Substitutions in a nanobody directed at a MazG domain protein

The target is a protein from a viral metagenome that contains a putative catalytic core domain of the NTP pyrophosphohydrolase MazG. The site is a largely helical surface, rich in charged and polar side chains and bordered by loops.

Target sequence: MNENENLVIPTVDEVITAKGLKIETSRYIIEQTIDYCMEYMAGNFKPIRRYTDSMIVDAINTLIKEIHNTAMVKGWWDDERNNGELIALMHSELSEGLETLRTNVMSDKIPDFVGIEEELADVVIRVFDMAGDRQYKLAEAILAKMEYNKTRPIKHGKKF

Starting nanobody: QVQLVESGGGLVQSGDSLRLSCTASGRISDNSPMGWYRQAPGKRRELVADITVGLTEVYADSVKGRFTISRDNTKDTVYLQMNSLKPEDTAVYYCNAWEVSRNYNYWGKGTQVTVSS

Modelled complex:
Amino acid sequence: MNENENLVIPTVDEVITAKGLKIETSRYIIEQTIDYCMEYMAGNFKPIRRYTDSMIVDAINTLIKEIHNTAMVKGWWDDERNNGELIALMHSELSEGLETLRTNVMSDKIPDFVGIEEELADVVIRVFDMAGDRQYKLAEAILAKMEYNKTRPIKHGKKF
Amino acid sequence: QVQLVESGGGLVQSGDSLRLSCTASGRISDNSPMGWYRQAPGKRRELVADITVGLTEVYADSVKGRFTISRDNTKDTVYLQMNSLKPEDTAVYYCNAWEVSRNYNYWGKGTQVTVSS
Repeated sequence: MNENENLVIPTVDEVITAKGLKIETSRYIIEQTIDYCMEYMAGNFKPIRRYTDSMIVDAINTLIKEIHNTAMVKGWWDDERNNGELIALMHSELSEGLETLRTNVMSDKIPDFVGIEEELADVVIRVFDMAGDRQYKLAEAILAKMEYNKTRPIKHGKKF
Repeated sequence: QVQLVESGGGLVQSGDSLRLSCTASGRISDNSPMGWYRQAPGKRRELVADITVGLTEVYADSVKGRFTISRDNTKDTVYLQMNSLKPEDTAVYYCNAWEVSRNYNYWGKGTQVTVSS
């Protein structure tokens, strides 16, 4: 309809200014939201589960991309890496996390955080870095697993 | 569904400059990062430079200060200005566009850059 086609979509900058939002993070989120709305209005709707799921997928994939870019520019992917090695290094970070719980130390490198927060972040960073190189659909797999877990028995039918 | 077309490669002397360009056709998100990778014989394809979300530029340490990535907002085109070229920069250079909704990379066919001593 011609009158509906005259609707004015605010620019990303207009929204950022009107809402007093932080530029870098806000611009990305606003642009993704506008893109989704424009595709919906044009009838080019992609089959995604929910709007919030799409935002979660994009947020996780953005972290994967940023983490993997850093690893690449620091040379960690100059040679092919073994999947078993990558998994072992994740276990190593978890072992460090266990030790920090036993000793109750603060993080040396990110001192506003307790040691376990740093070690768990290190695990996530290693997982996301691997997902970036291997192009895993990790974000989607997380959402699918969350939905599956809603249907499992109490304690997953297991003692632990 | 996304086609990337590179141009600007060639044979040059050590110390010379080259400018690569890459134009995307087909459907990509307006905010999809675009970048340049390179692959020398016997090596993995490595990231050279990327323009990420928010237009932040990322460079490999080996090219910082010599290479500049830029993006033309109106043409879905990314450029790589390569100055002070070294023989170690010899590689096939690939244009890349990354799709945030699928964690997926689109690649061009590559353009050869050869830097002679």

All structures and binding outcomes here are computed predictions, and none comes from an experiment. Numbering is sequential along each chain and follows no antibody scheme. Each variant carries substitutions made in the incumbent, the best binder so far.

The first variant is N31H/N103D/N105M. N31 in CDR1 has no steady contact, while in CDR3, N103 hydrogen-bonds to the backbone of target A131 and Y136, and N105 to target Q135. Predicted affinity decreases sharply, and the binder cannot be placed with confidence. Losing the CDR3 amides as hydrogen-bond donors may contribute.

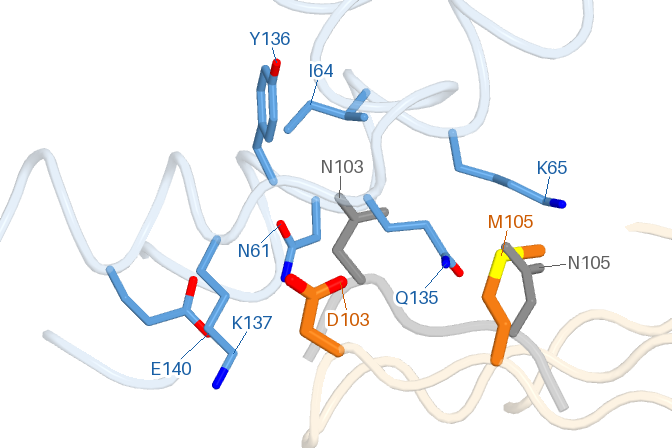
N103D/N105M laid onto the incumbent's pose near target N61, Q135 and Y136, with old side chains gray, new ones orange and target residues blue. Each close-up shows one of several predicted models, with close polar atoms joined by dashes; the discussion ignores those that don't recur across predictions.

R27Y/D30E/S101D/R102W changes two CDR1 residues without steady contacts, along with S101 and R102 in CDR3, which both brush target N61 and E140. The set is predicted to be very harmful. No reliable pose emerges, but an aspartate at 101 might be repelled by the nearby target D58 and E140.

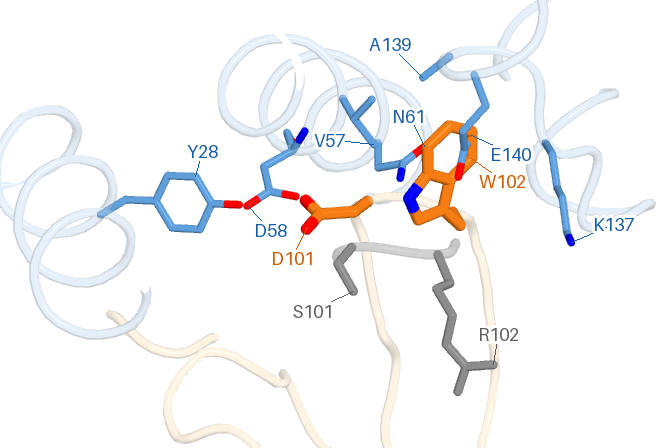
S101D/R102W laid onto the incumbent's pose near target D58, N61 and E140.

R27K/N31S/D50S/N105S alters CDR1, the N105 contact with target Q135, and D50 in CDR2, which forms a salt bridge with target K65 and a hydrogen bond with target N69. By the model, this variant is much less likely to bind. Its placement is uncertain, although a neutral serine presumably cannot replace the charge pairing.

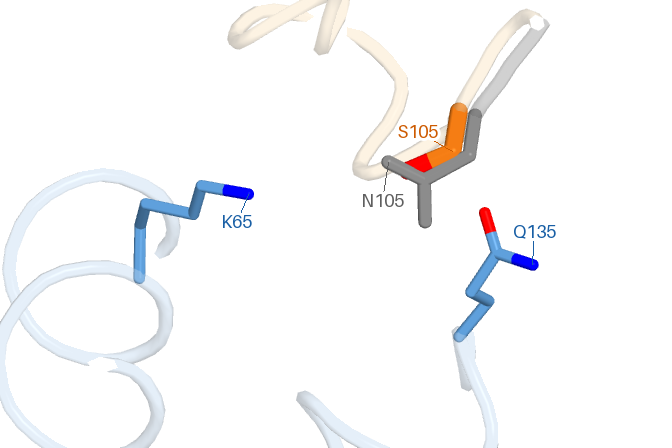
N105S with target K65 and Q135.

G54Y/V100I replaces a CDR2 glycine that has no steady contact and a CDR3 valine that rests against target D58 and bonds through its backbone to target N61. The pair is predicted to be harmless, with no clear gain, and is not kept. I100 preserves the valine's contacts and Y54 only grazes target T62, which probably explains the similar result.

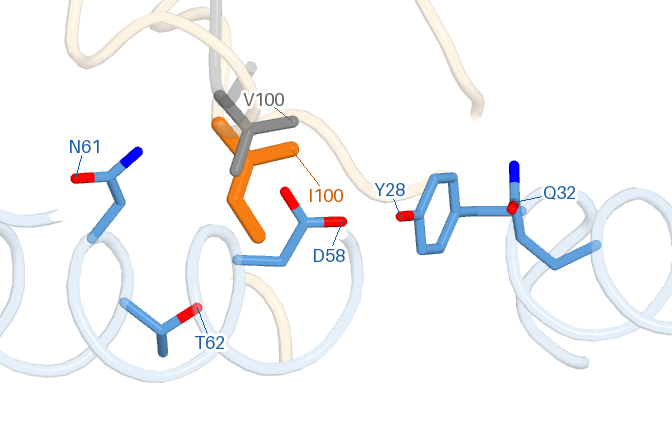
V100I with target D58, N61 and T62.

V100F/S101V/Y104K/N105Y rewrites much of CDR3, where V100 and S101 lie by target D58 and N61, and Y104 and N105 by target Q135. Predicted affinity decreases. Without a dependable pose, the contacts cannot show whether the added aromatic bulk or another change is responsible.

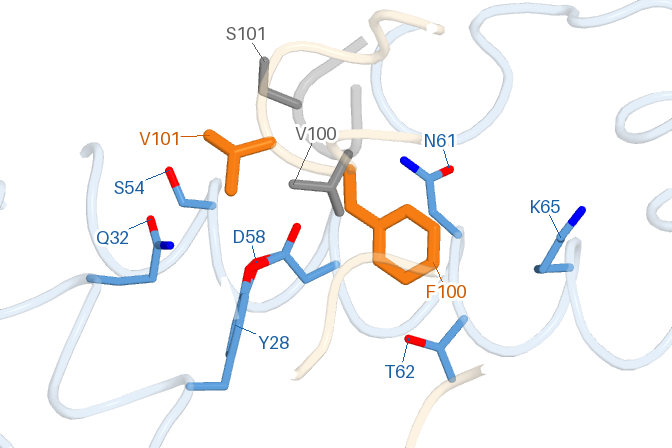
V100F/S101V with target D58, N61 and T62.

D50Y/N103D/N105S replaces the binder's partners for target K65, the target backbone at A131 and Y136, and target Q135. It is expected to hurt considerably. The model finds no convincing arrangement, plausibly because the salt bridge and side-chain hydrogen bonds are disrupted together.

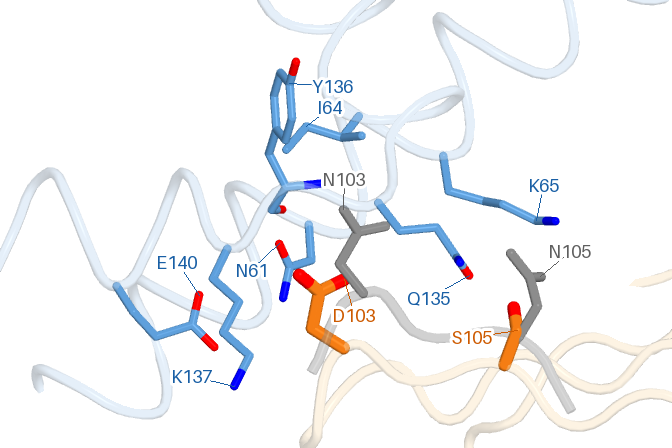
N103D/N105S laid onto the incumbent's pose near target Q135, Y136 and E140.

Y59R/S101R/R102D introduces new charges at lightly engaged positions: Y59 in CDR2 skims target V73, and the CDR3 pair skims target N61 and E140. Predicted affinity decreases steeply. The geometry is unresolved, but reversing the charge at 102 could be unfavorable beside target E140.

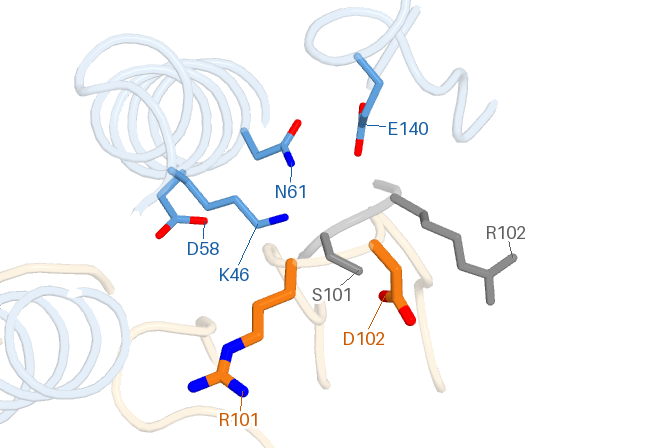
S101R/R102D with target D58, N61 and E140.

In N31P/T52Y/S101H, N31 has no steady partner, T52 in CDR2 lightly meets target E66 and N69, and S101 lies near target V57 and D58. The variant is less likely to bind, by the model, and has no trustworthy pose. Proline may distort CDR1, or tyrosine may crowd the target helix.

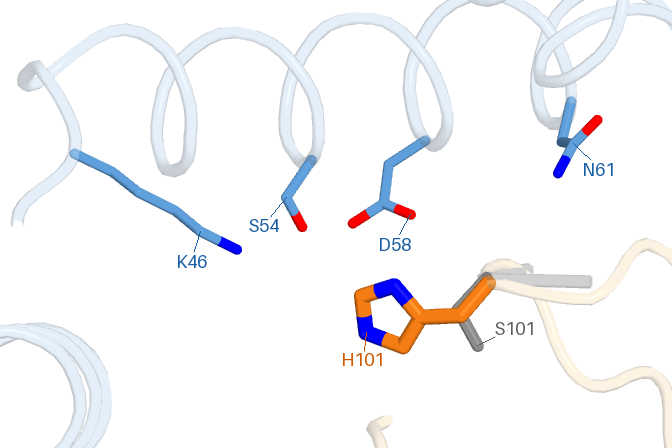
S101H with target S54, D58 and N61.

R27P/N31V/N96Q/S101P changes two unengaged CDR1 residues and, in CDR3, residues with faint contacts to target K65 (N96) and around target D58 (S101). The combination is predicted to be strongly harmful. No pose is well supported, and the prolines may restrict the loops to unsuitable shapes.

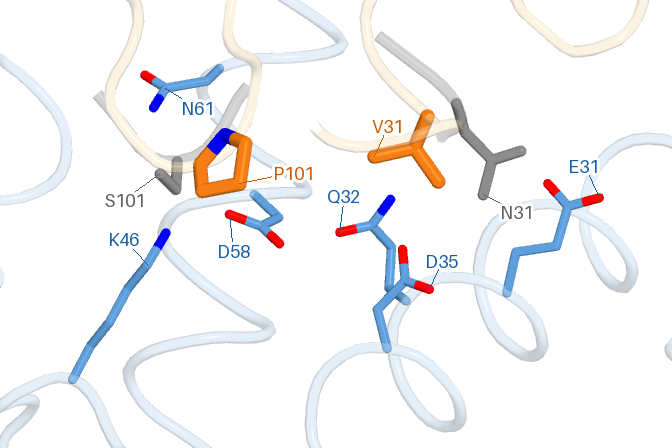
S101P/N31V laid onto the incumbent's pose near target Q32, D58 and N61.

S29D/D50E/Y59R/S101Y lengthens the acid paired with target K65, alters the unengaged S29 in CDR1, and replaces light contacts with target V73 and D58. Predicted affinity decreases greatly, leaving the binder's position uncertain. Keeping a negative charge at 50 is insufficient in this combination, though any of the substitutions could be responsible.

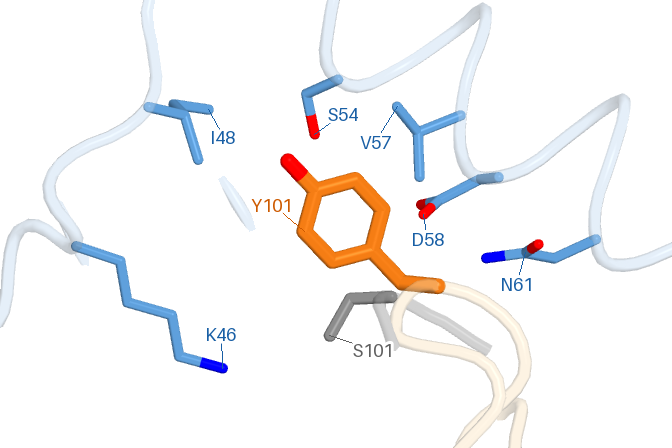
S101Y laid onto the incumbent's pose near target S54, V57 and D58.

D30E/P33V/N103L/Y104K removes the N103 amide that bonds to the target backbone. D30 has no steady contact, P33 in CDR1 grazes target K65, and Y104 grazes target Q135. The variant is expected to hurt badly, so the starting design remains the incumbent. There is no reliable pose to explain the loss.

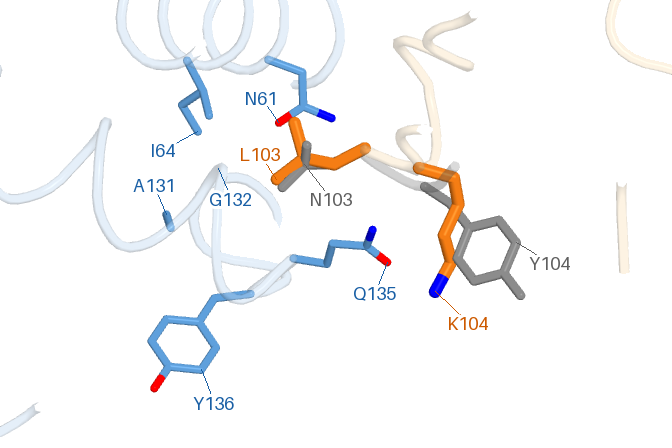
N103L/Y104K with target A131, Q135 and Y136.

P33S/V100I/S101H changes the proline near target K65, the valine against target D58, and the serine that brushes target V57, D58 and N61. Predicted affinity increases, and all three substitutions are carried forward. H101 lies against target S54, V57 and D58, hydrogen-bonding to D58 and, through its backbone, to target N61. I100 now rests on target N61 and K65, while S33 remains a marginal contact. Binder W98 shifts from target N61 to H68 and G132, and binder N105 loses a hydrogen bond to target Q135.

Histidine plausibly suits this patch by offering both a flat ring and a donor for the aspartate. However, S101H also appears in a losing variant and V100I in a neutral one, so the benefit may depend on the combination.

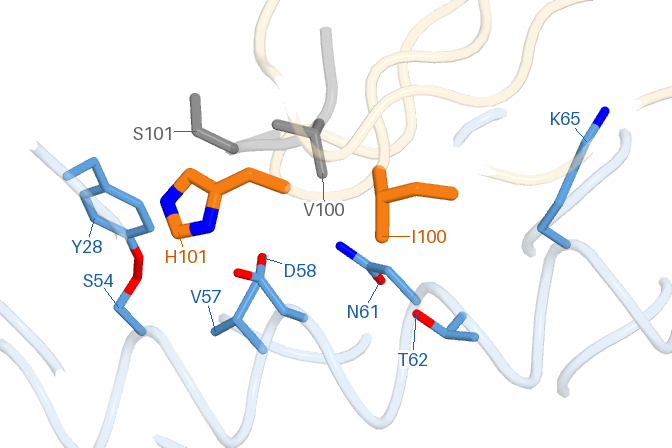
S101H/V100I with target S54, V57, D58, N61 and K65.

R102T/N103M replaces an arginine that just reaches target N61 and the asparagine bonded to the backbone of target A131 and Y136. The pair is predicted to be helpful and joins the incumbent. T102 has no steady contact, and M103 settles against target N61. Elsewhere, binder V58 meets target V73, and binder K64 approaches the like-charged target K74. The asparagine's bonds thus appear dispensable here, perhaps because flexible methionine compensates through packing.

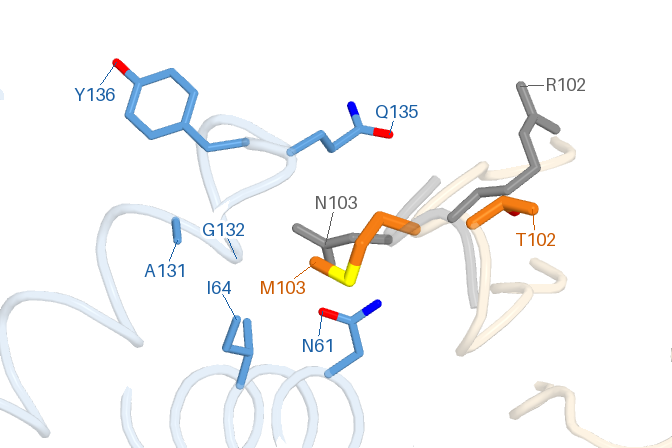
N103M/R102T with target N61, I64, A131 and Y136.

In S33T/T52R/I100L, S33 grazes target K65, T52 now lacks a steady contact, and I100 sits against target N61 and K65. Predicted affinity decreases sharply. T33 presses on target K65, R52 skims target T62, and L100 packs against target D58, N61 and T62 but no longer K65. Framework R44 gains a salt bridge with target D133 but nears target R134 and leaves D79, while binder V58 loses target V73. The binder may have shifted unfavorably, although these contacts do not clearly explain so large a loss.

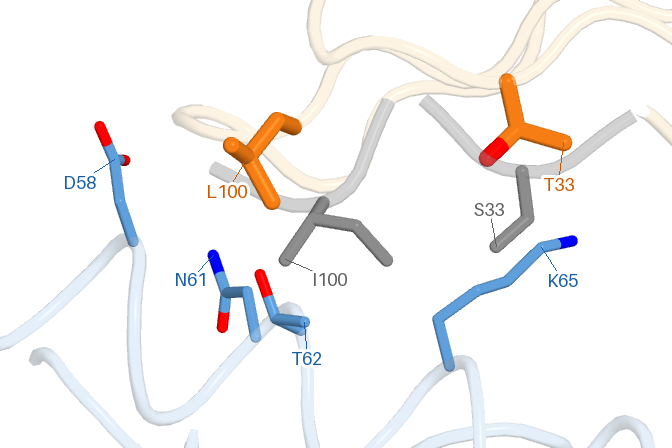
I100L/S33T with target D58, N61, T62 and K65.

S33N/D50S/M103P alters the serine near target K65, the aspartate bridged to that lysine, and the methionine on target N61. By the model, the variant is far less likely to bind, and its placement is unreliable. Loss of the salt bridge and a proline constraint in CDR3 are both plausible causes.

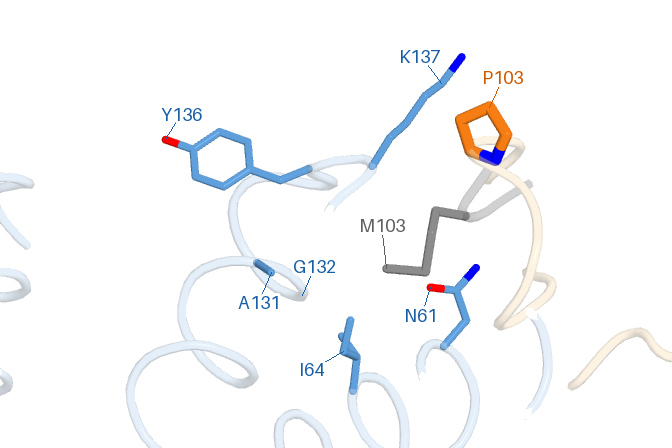
M103P laid onto the incumbent's pose near target N61, I64 and Y136.

T56K/V58W/W98Q/N105Q spans two loops. In CDR2, T56 has no steady contact and V58 touches target V73. In CDR3, W98 lies against target K65, H68 and G132, and N105 brushes target Q135. The set is expected to help, and the variant becomes the incumbent.

K56 forms a salt bridge with target E66, and W58 covers target E66, N69 and V73 while hydrogen-bonding to target T70. Q98 hydrogen-bonds to target K65, and Q105 stays peripheral. Binder S33 and M103 also engage target K65, and binder D30 reaches target K22. The gain probably reflects complementary charge, broader coverage of the helix and polar partners for the lysine, though no substitution is tested alone.

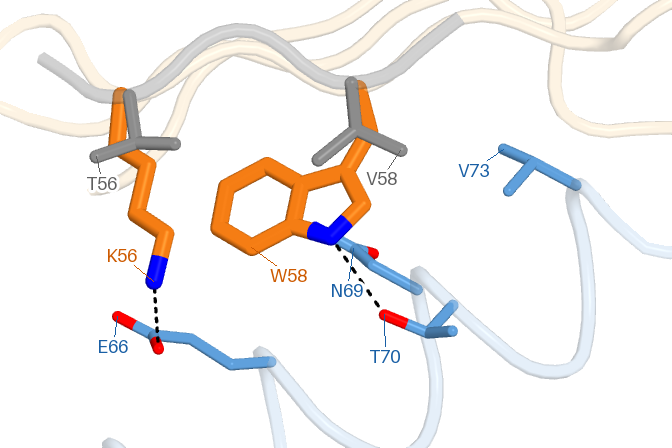
V58W/T56K with target E66, N69, T70 and V73.

D30Y/W58R/Y59V/I100F replaces D30 on target K22 and T25, W58 across target E66, N69 and V73, Y59 near target V73, and I100 on target N61 and K65. It is predicted to be very harmful and is discarded. No dependable pose results, but arginine may cover the helix less well than tryptophan, and phenylalanine may be too bulky at 100.

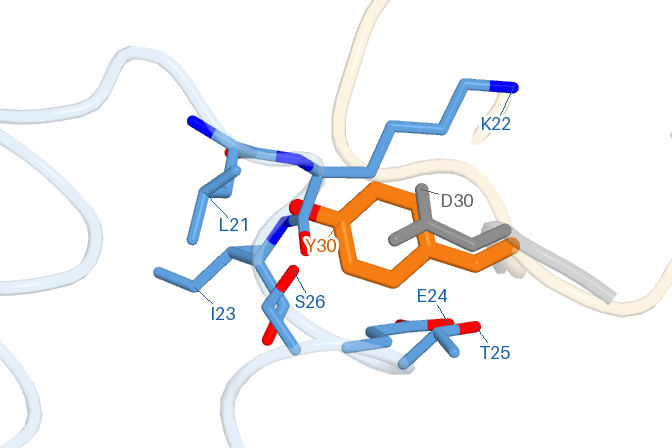
D30Y laid onto the incumbent's pose near target K22, I23 and T25.

The best design overall is P33S/T56K/V58W/W98Q/V100I/S101H/R102T/N103M/N105Q. By the model it is far more likely to bind than the start, and its interface is predicted with moderate confidence.

Final sequence: QVQLVESGGGLVQSGDSLRLSCTASGRISDNSSMGWYRQAPGKRRELVADITVGLKEWYADSVKGRFTISRDNTKDTVYLQMNSLKPEDTAVYYCNAQEIHTMYQYWGKGTQVTVSS

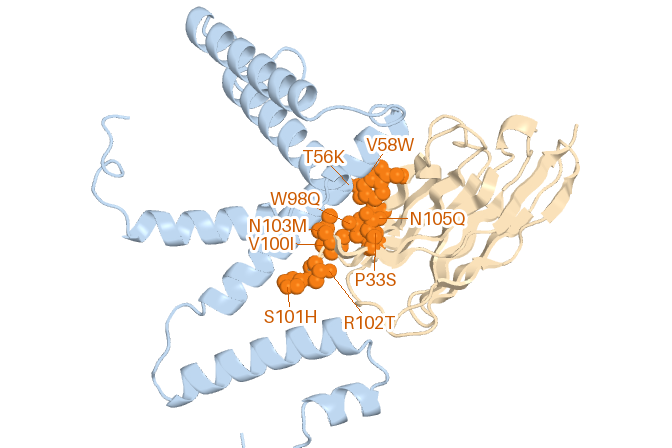
The final complex, with the target pale blue, the binder pale orange and side chains that differ from the start as orange spheres.

The predictions favor a binder that follows the target's helical surface from S54 to K74. At the center, target K65 takes an acid at binder position 50, hydrogen-bonding partners at 33 and 98, and aliphatic packing from I100 and M103. On one side, histidine at 101 suits target S54, V57 and D58. On the other, a positive residue at 56 pairs with target E66, and tryptophan at 58 covers target N69 and V73 alongside framework L47. Framework R44, D61 and D76 add salt bridges to target E80, K74 and K22, respectively.

The predictions disfavor variants that replace binder D50, put phenylalanine or leucine at 100, place a large residue at 52, or introduce aspartate or proline within 101 to 103. Because the substitutions come in groups, these preferences are inferences from combinations, and each may depend on its neighbors.